# Nanobody design against small ribosomal subunit protein bS16

Target, small ribosomal subunit protein bS16: MIKLRLKRYGKKREASYRIVAMTSLSRREGRPLEELGFYNPRTDETRLDVPAIVRRLQQGAQPTRTVRNILQKANVFEQLKSRSNAEPNSSESEPEPVS

Starting nanobody (both chains are numbered sequentially): DVQLQASGGGSVQAGGSLRLSCVASQNPDYFIFTGWYRQVPGSQRERVALIDEDGPDYAGSVEGRFTISRDNAKNSIYLQMNNLKPEDSAVYYCRASDLGSYWGQGTQVTVSS

The two are predicted to dock like this:
């Protein structure tokens, strides 16, 4: 089973947090399968890789309570519903050059 | 919306103890972390202690004297402050984070020498 969980990064007390995909058998200090987000409480810098998070959720990954709350607040579950319910549309295009 | 209510401040002589409490409007287990910060007038708010899934973490100036804990059944976060020093005098704020930050109202701690 794959879990989406928070992992405190670094050994020093200047911690930052990552949202990671891990097997449920991994210890907290184990290697993650994928890094999905980042939060620095000192600077309030936040990054979420929403497409990767949605993909993991669609594959049956189970977020911890903390990660679930985060994803709900960031409207990731609403994006999951939109992506799973979306009809193929002609407005969706191949990757294209971005200026 | 998340609300935090801090209490337990007061005046104490140096060497004394106080216990701060913070009641959250939801189970603290849903936050990335919960913790305590303090601020003296004219200075930036500084981290005192936090607690997350990996356990407690303390500022060096308070390590060994302060203990942070949680009681999830009571939606509460505590800071036990022992061997208080005058430099610990500040307004103390509880904080919770879930990518956004939530702050309690401050509670004044005053330590007399």
């Amino acid at each position: 089973m794959i879990k989406l969980r928070l992992k405190r990064y670094g050994k020093k007390r200047e911690a930052s947090y990552r949202i990671v995909a891990m097997t449920s058998l991994s210890r907290r200090e184990g290697r993650p399968l994928e890094e999905l987000g980042f939060y620095n409480p000192r600077t309030d810098e936040t990054r979420l890789d929403v497409p990767a998070i949605v993909r993991r959720l669609q594959q049956g990954a189970q977020p911890t309570r903390t990660v679930r709350n985060i994803l709900q607040k960031a409207n990731v579950f609403e994006q999951l519903k939109s992506r799973s319910n979306a009809e193929p549309n002609s407005s969706e295009s191949e990757p294209e050059p971005v200026s | 919306d998340v609300q935090l209510q801090a209490s337990g401040g007061g005046s104490v002589q140096a060497g004394g103890s106080l216990r701060l409490s913070c009641v959250a409007s939801q189970n603290p287990d849903y936050f990335i972390f919960t913790g305590w910060y303090r601020q003296v007038p004219g200075s930036q708010r500084e981290r005192v202690a936090l607690i997350d899934e990996d356990g407690p973490d303390y500022a060096g100036s308070v390590e060994g004297r302060f203990t942070i804990s949680r009681d999830n059944a009571k939606n509460s976060i505590y800071l036990q402050m022992n061997n208080l020093k005058p430099e610990d005098s500040a307004v103390y704020y509880c904080r919770a984070s879930d990518l956004g930050s939530y702050w309690g109202q401050g509670t004044q701690v005053t330590v007399s020498s």

All structures here, and all calls on whether binding rises, falls or holds, come from computation rather than measurement.

## 1. Phe31→Thr/Asp98→Trp

Phe31→Thr/Asp98→Trp gets a strongly unfavorable prediction for binding, so the starting design remains the current lead. The binder's Phe31, in CDR1, only grazes target Thr66, while Asp98 in CDR3 makes a hydrogen bond to target Asn69 and a salt bridge to Lys73. Tryptophan cannot keep that charge pair, but the mutant has no reliable placement, and either replacement could be responsible.

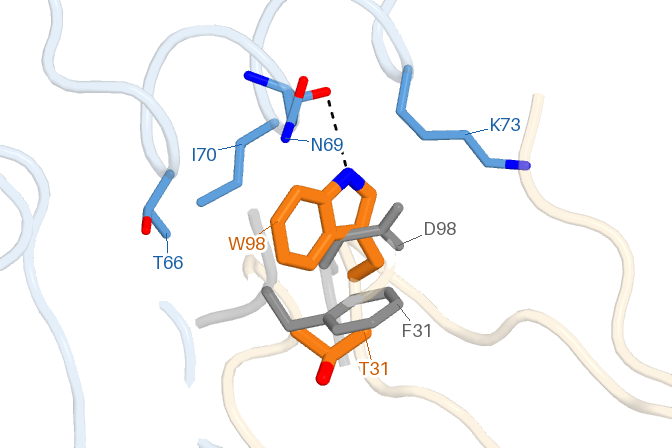
Phe31→Thr/Asp98→Trp by target Thr66, Asn69 and Lys73, with old side chains gray, new ones orange and target residues blue. In every panel, a dashed line is a polar contact in that particular model; some don't hold up in repeat predictions, and the text doesn't count them.

## 2. Asp29→Ala

Asp29→Ala, compared with the current lead, produces about equivalent predicted binding and is not kept. This CDR1 residue trades its salt bridge with target Arg65 for a simple contact and retains its backbone hydrogen bond to Thr66. The charge here appears dispensable.

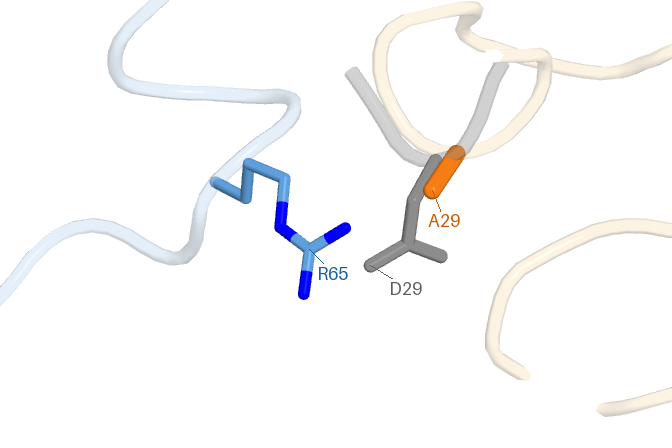
Asp29→Ala beside target Arg65.

## 3. Asp29→Ala/Tyr30→Asp

Asp29→Ala/Tyr30→Asp is a predicted gain for binding and becomes the current lead. The binder's Tyr30 rested against target Arg65. Asp30 forms a salt bridge with it, keeps the backbone hydrogen bond to target Asn69 and sits against that residue too. Binder Asn27 also reaches Arg65, and binder Glu53 gains a hydrogen bond to target Thr66.

Since Ala29 alone was neutral, Asp30 is the likely source of the gain. Position 30 may be the better place from which to offer the arginine a negative charge.

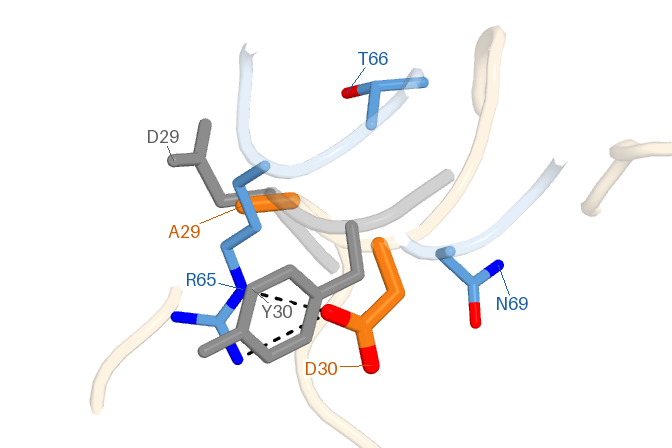
Asp29→Ala/Tyr30→Asp near target Arg65, Thr66 and Asn69.

## 4. Ser97→Gly/Leu99→Tyr

For Ser97→Gly/Leu99→Tyr, the computed call is strongly unfavorable, and the pair is dropped. In the lead's CDR3, Ser97 hydrogen-bonds to target Tyr39, and Leu99 nestles among target Thr46, Ile70, Lys73 and Ala74. Glycine removes the hydroxyl and tyrosine adds bulk, but without a trustworthy model of the complex, the two effects cannot be separated.

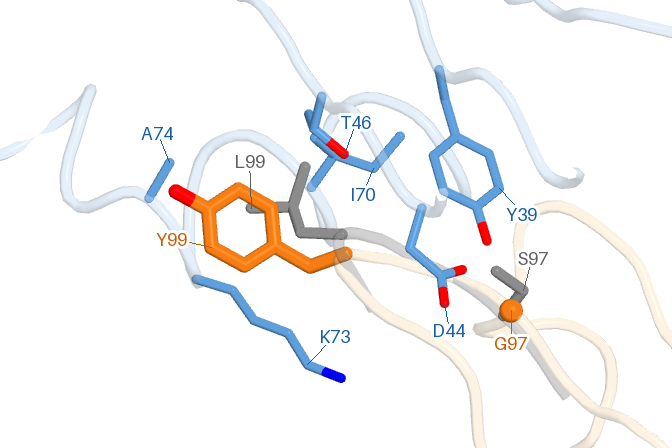
Ser97→Gly/Leu99→Tyr near target Tyr39, Thr46, Ile70 and Lys73.

## 5. Ile32→Val/Leu99→Lys

Ile32→Val/Leu99→Lys produces much looser predicted binding than the current lead and is discarded. In CDR1, Val32 touches the same hydrophobic target residues as isoleucine: Leu6, Tyr17, Tyr39 and Ile70. Lys99 only skims the surface leucine occupied, and binder Arg95 loses its hydrogen bond to target Tyr39. A positive charge plausibly fits poorly beside the target's Ile70 and Lys73, though the smaller valine may cost something too.

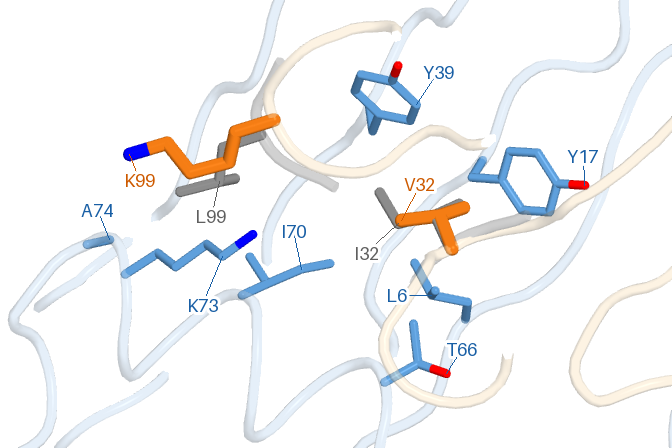
Ile32→Val/Leu99→Lys with target Leu6, Tyr17, Tyr39, Ile70 and Lys73.

## 6. Phe31→Asp/Leu50→Glu

Phe31→Asp/Leu50→Glu is a large predicted loss, so the lead stands. Binder Phe31 hardly meets target Thr66, and Leu50 in CDR2 hardly meets target Arg8 and Tyr17. Such faint contacts do not explain why the mutant cannot be placed with confidence. These hydrophobic side chains might support the binder's own loops, a job that charged ones would do badly.

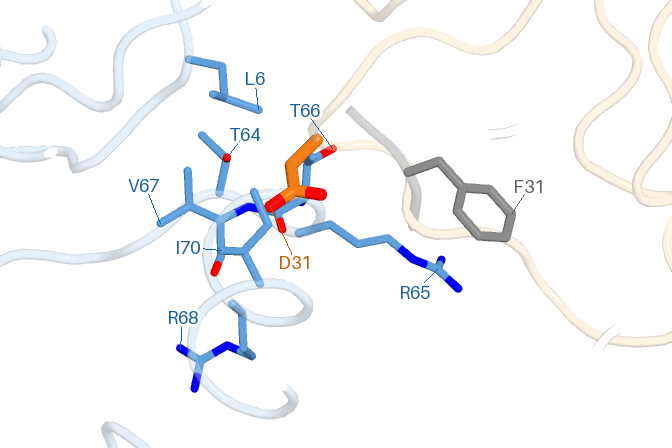
Phe31→Asp laid onto the earlier design's pose, near target Thr64, Arg65 and Thr66.

## 7. Asp30→Glu/Arg95→Lys

Asp30→Glu/Arg95→Lys is predicted to be unfavorable and is not carried forward. Binder Glu30 still touches target Arg65 and Asn69, but the salt bridge is gone. In CDR3, Arg95 had hydrogen bonds to target Tyr39 and the Pro41 backbone, plus a salt bridge to Asp44, whereas Lys95 just brushes Pro41. Both replacements preserve charge, which suggests that reach and shape matter at one or both sites.

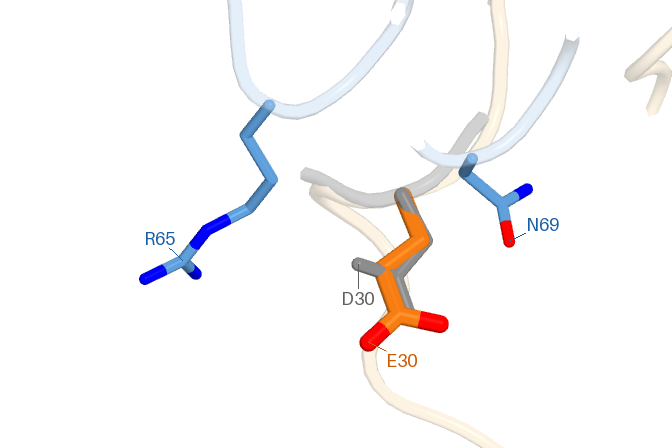
Asp30→Glu beside target Arg65 and Asn69.

## 8. Asp30→Trp/Phe33→Tyr

Asp30→Trp/Phe33→Tyr gives looser modelled binding than the current lead and is set aside. Binder Trp30 lies against target Arg65 and Asn69 with no charge to offer the arginine. Tyr33 in CDR1 keeps phenylalanine's contacts with target Tyr17 and Pro41. The missing salt bridge is the more visible suspect, although the added hydroxyl is not tested alone.

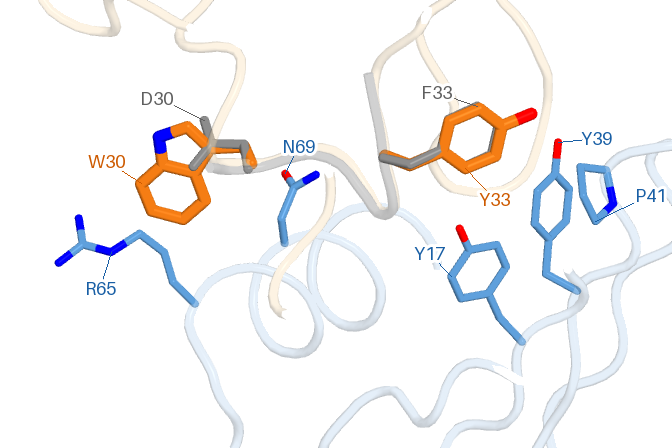
Asp30→Trp/Phe33→Tyr with target Tyr17, Pro41, Arg65 and Asn69.

## 9. Ile32→Phe

Ile32→Phe is a predicted loss for binding, and isoleucine stays. The ring keeps target Leu6, Tyr39 and Ile70 and reaches Ile19, but gives up Tyr17. Binder Leu99 also loses its backbone hydrogen bond to target Thr46. This hydrophobic patch may suit a compact, branched side chain better than a broad ring.

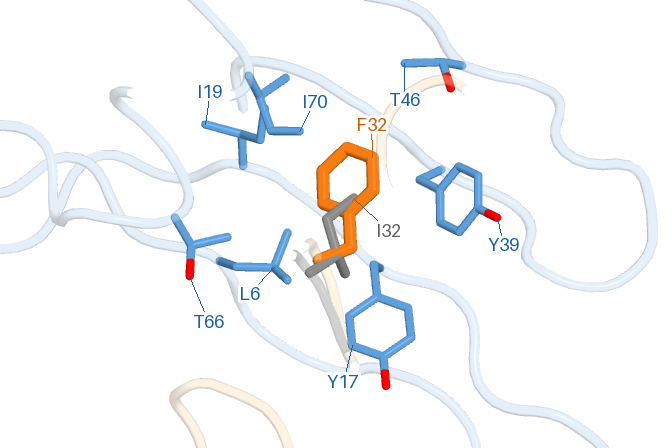
Ile32→Phe among target Leu6, Tyr17, Ile19, Tyr39 and Ile70.

## 10. Ile32→Leu/Leu50→Phe

The prediction for Ile32→Leu/Leu50→Phe is strongly unfavorable, leaving the lead unchanged. Leucine shifts the branch point of the side chain facing target Leu6, Tyr17, Tyr39 and Ile70, while phenylalanine enlarges a binder residue at the fringe of the interface. No dependable pose emerges to show which matters, but staying hydrophobic is evidently not enough.

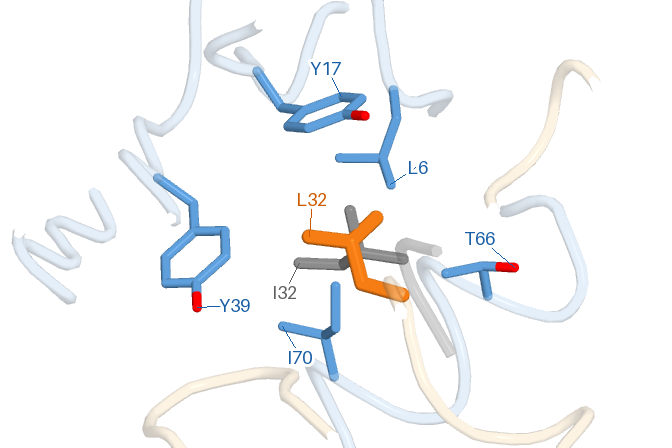
Ile32→Leu among target Leu6, Tyr17, Tyr39 and Ile70.

## 11. Asp30→His/Ser101→Arg

Asp30→His/Ser101→Arg produces weaker predicted binding than the current lead and is dropped. Binder His30 keeps contact with target Arg65 and Asn69 but loses the salt bridge. In CDR3, Arg101 turns serine's hydrogen bond with target Asp44 into a salt bridge, while binder Arg95 lets go of target Tyr39. The new charge pair does not yield a net gain, and once again a setback accompanies the removal of Asp30.

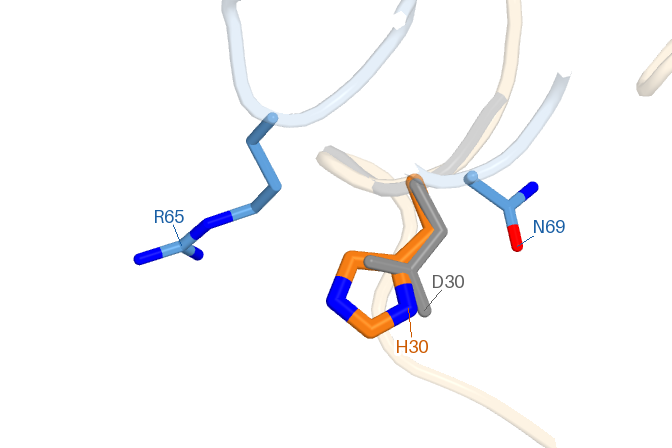
Asp30→His beside target Arg65 and Asn69.

## 12. Arg95→Pro

Arg95→Pro is a large computed loss and is not kept. Proline cannot reproduce arginine's links to target Tyr39, Pro41 and Asp44, and the mutant has no convincing placement. Proline also restricts the backbone and lacks an amide hydrogen, so the damage could come from distorting the base of CDR3 as well as from lost contacts.

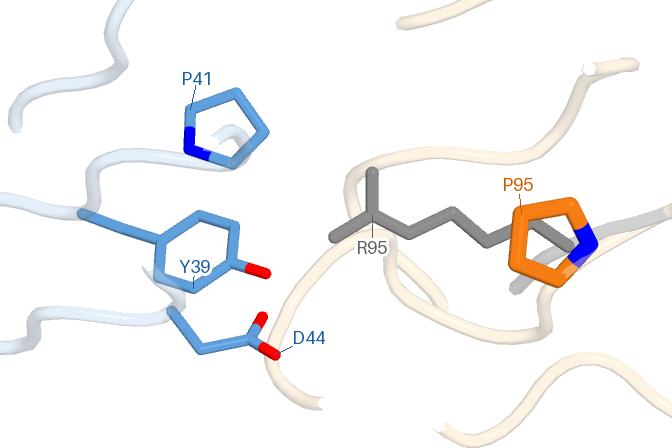
Arg95→Pro laid onto the earlier design's pose, by target Tyr39, Pro41 and Asp44.

## 13. Arg95→Gly/Leu99→Tyr

Arg95→Gly/Leu99→Tyr draws a strongly unfavorable computed call, and the lead holds. Glycine removes the side chain that reached target Tyr39, Pro41 and Asp44, and tyrosine puts a ring where leucine met target Ile70 and Ala74. The pose is too uncertain to read. Both Tyr99 mutants fare this way, but each also carries a new glycine, so tyrosine cannot be singled out.

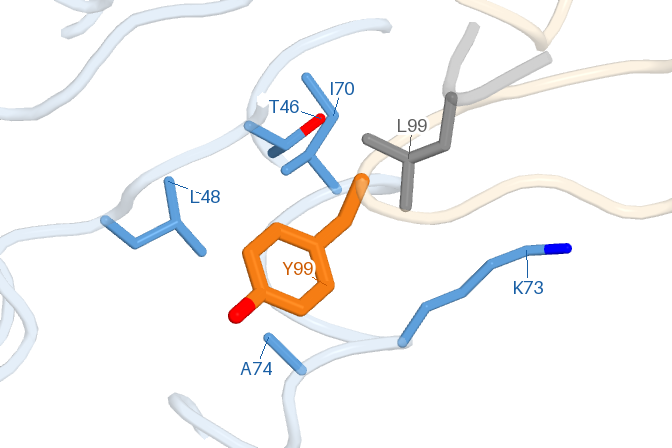
Leu99→Tyr near target Thr46, Leu48, Ile70, Lys73 and Ala74.

## 14. Ser97→Gln/Ser101→Ala

Ser97→Gln/Ser101→Ala produces roughly the same predicted binding as the current lead and is not adopted. Binder Gln97 stays against target Tyr39 but hydrogen-bonds to the Asp44 backbone instead. Ala101 loses serine's hydrogen bond to that target residue. Neither serine seems essential, though a gain at one could mask a loss at the other.

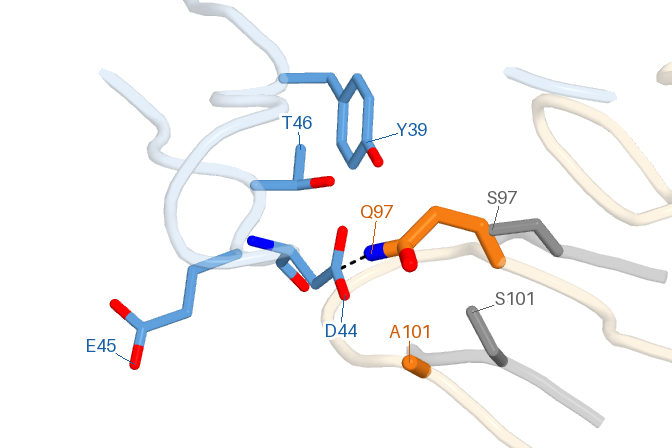
Ser97→Gln/Ser101→Ala near target Tyr39 and Asp44.

## 15. Ser97→Asp

Ser97→Asp is a predicted gain and becomes the current lead. Like serine, the aspartate touches and hydrogen-bonds to target Tyr39, and a carboxylate may be the stronger acceptor for its hydroxyl. Binder Arg95 loses its links to target Tyr39 and Asp44, while Glu53 in CDR2 gains hydrogen bonds to target Thr64 and the Leu6 backbone. The replacement earns the credit, but these scattered changes do not settle how it works.

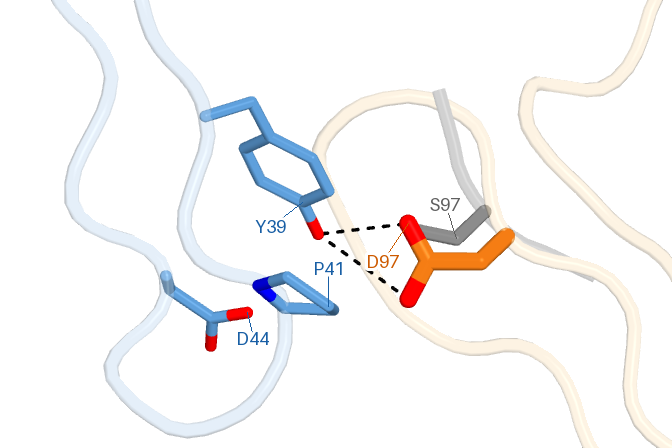
Ser97→Asp with target Tyr39, Pro41 and Asp44.

## 16. Ile32→Leu/Asp54→Gln

Ile32→Leu/Asp54→Gln is predicted to be strongly unfavorable and is discarded. Binder Leu32 keeps all of isoleucine's partners. In CDR2, Gln54 gives up aspartate's salt bridge to target Arg5, keeps the hydrogen bond to the Arg8 backbone and lies along Lys7 and Arg8. The contacts do not clearly explain so large a drop. Both Leu32 mutants do badly, hinting at a shape mismatch, but neither isolates it.

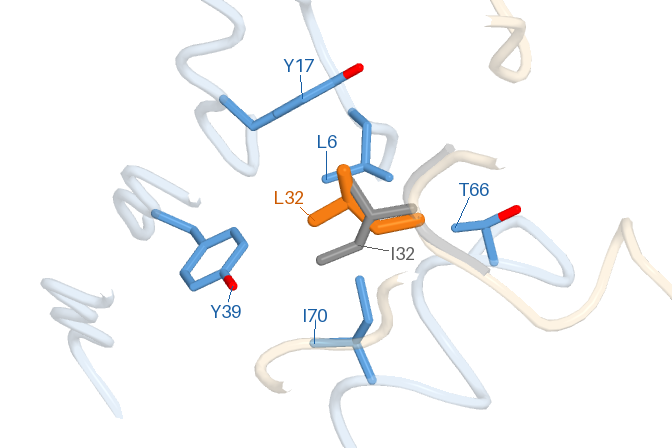
Ile32→Leu among target Leu6, Tyr17, Tyr39 and Ile70.

## 17. Ile32→Phe

Ile32→Phe, now compared with the Asp97 lead, again produces looser predicted binding and is not kept. This time the ring retains target Tyr17 while adding Ile19, so losing Tyr17 cannot be the general explanation. Hydrogen bonds disappear between binder Asp54 and target Arg8, and between binder Asp98 and target Asn69. The extra bulk may unsettle the surrounding fit.

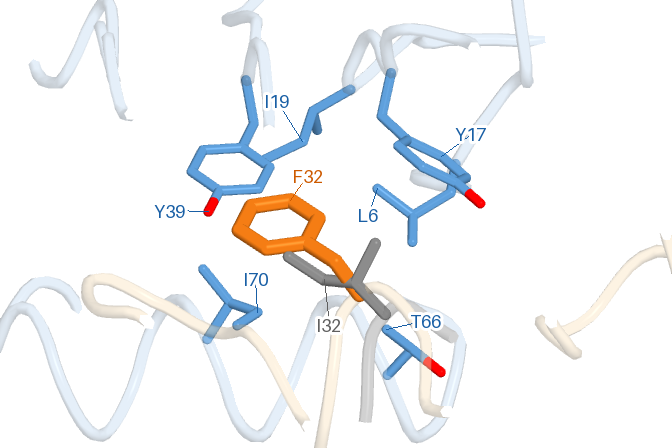
Ile32→Phe among target Leu6, Tyr17, Ile19, Tyr39 and Ile70.

## 18. Ala29→Asp/Asp54→Ile

Ala29→Asp/Asp54→Ile is a computed gain and becomes the current lead. The binder's restored Asp29 touches target Arg65 without a salt bridge, and its backbone hydrogen bond to Thr66 is gone. Ile54 abandons aspartate's bonds to target Arg5 and the Arg8 backbone and lies along Leu6, Lys7 and Arg8. Binder Gly55 gains a backbone hydrogen bond to Arg8.

Lysine and arginine have long hydrocarbon stems, which may explain how isoleucine suits this basic strand. The earlier neutral swap at position 29 points toward Ile54 as the contributor, although it is never tested alone.

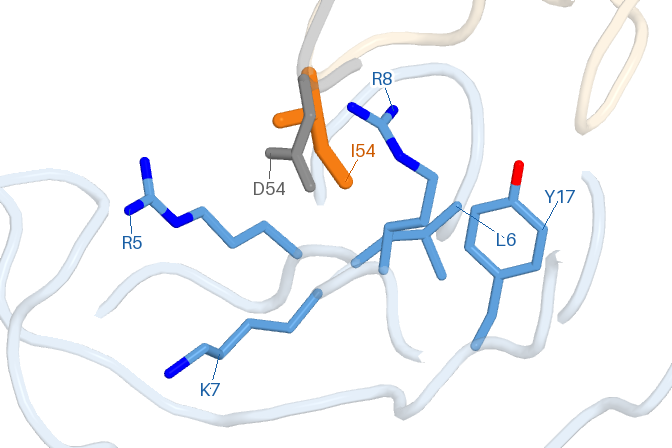
Asp54→Ile beside target Arg5, Leu6, Lys7 and Arg8.

## 19. Glu53→Ser/Asp57→His

Glu53→Ser/Asp57→His receives a strongly unfavorable prediction and is dropped. Binder Glu53 hydrogen-bonds to target Thr64, Thr66 and the Leu6 backbone, whereas the shorter serine only grazes Leu6. His57, also in CDR2, still touches target Arg8 but lacks aspartate's negative charge. The whole binder shifts, plausibly because the glutamate's anchor is gone, though histidine may contribute.

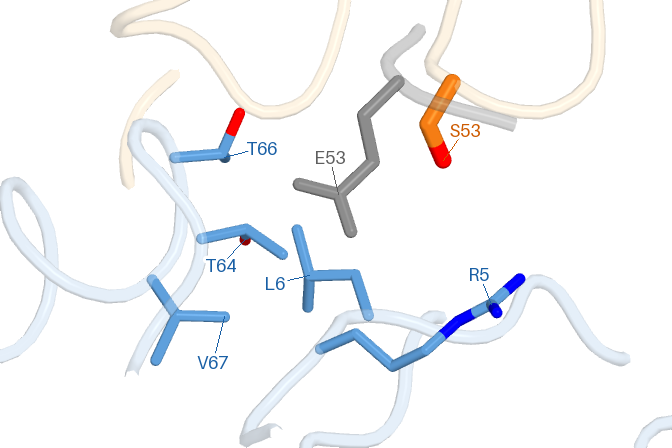
Glu53→Ser near target Leu6, Thr64 and Thr66.

## The resulting design and the target's preferences

The best design overall is mutant 18, which differs from the start by Tyr30→Asp/Asp54→Ile/Ser97→Asp. Its predicted binding is far better than the start's, and its modelled interface is moderately confident.

Final sequence: DVQLQASGGGSVQAGGSLRLSCVASQNPDDFIFTGWYRQVPGSQRERVALIDEIGPDYAGSVEGRFTISRDNAKNSIYLQMNNLKPEDSAVYYCRADDLGSYWGQGTQVTVSS

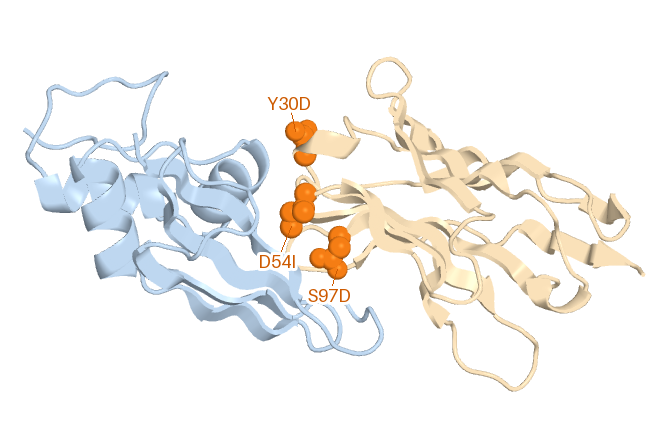
The final complex, with the target pale blue, the binder pale orange and side chains that differ from the start as orange spheres.

In CDR1, the predictions favor isoleucine at position 32, against the hydrophobic patch of target Tyr17, Tyr39 and Ile70, with Phe33 alongside on target Tyr17 and Pro41. They favor aspartate at position 30, the only residue tried there that forms a salt bridge with target Arg65. Position 29 appears tolerant.

In CDR2, the favored design pairs Asp52 with target Arg8 and Tyr17, uses the long Glu53 to reach target Thr64, Thr66 and the Leu6 backbone, and lays a hydrophobic Ile54 along the target's Leu6 to Arg8 strand. In CDR3, it keeps Arg95 by target Pro41, Asp97 on target Tyr39 despite the nearby negative Asp44, Asp98 paired with target Lys73, and an aliphatic Leu99 against Tyr39 and Lys73.

The predictions argue most directly against phenylalanine at binder position 32 and proline at 95. With less certainty, since the replacements came in pairs, they also disfavor other changes at 30, 32 and 95, shortening Glu53, removing the charge of Asp57 or Asp98, putting lysine or tyrosine at 99, and disturbing Phe31 or Leu50, even though those two have little contact with the target.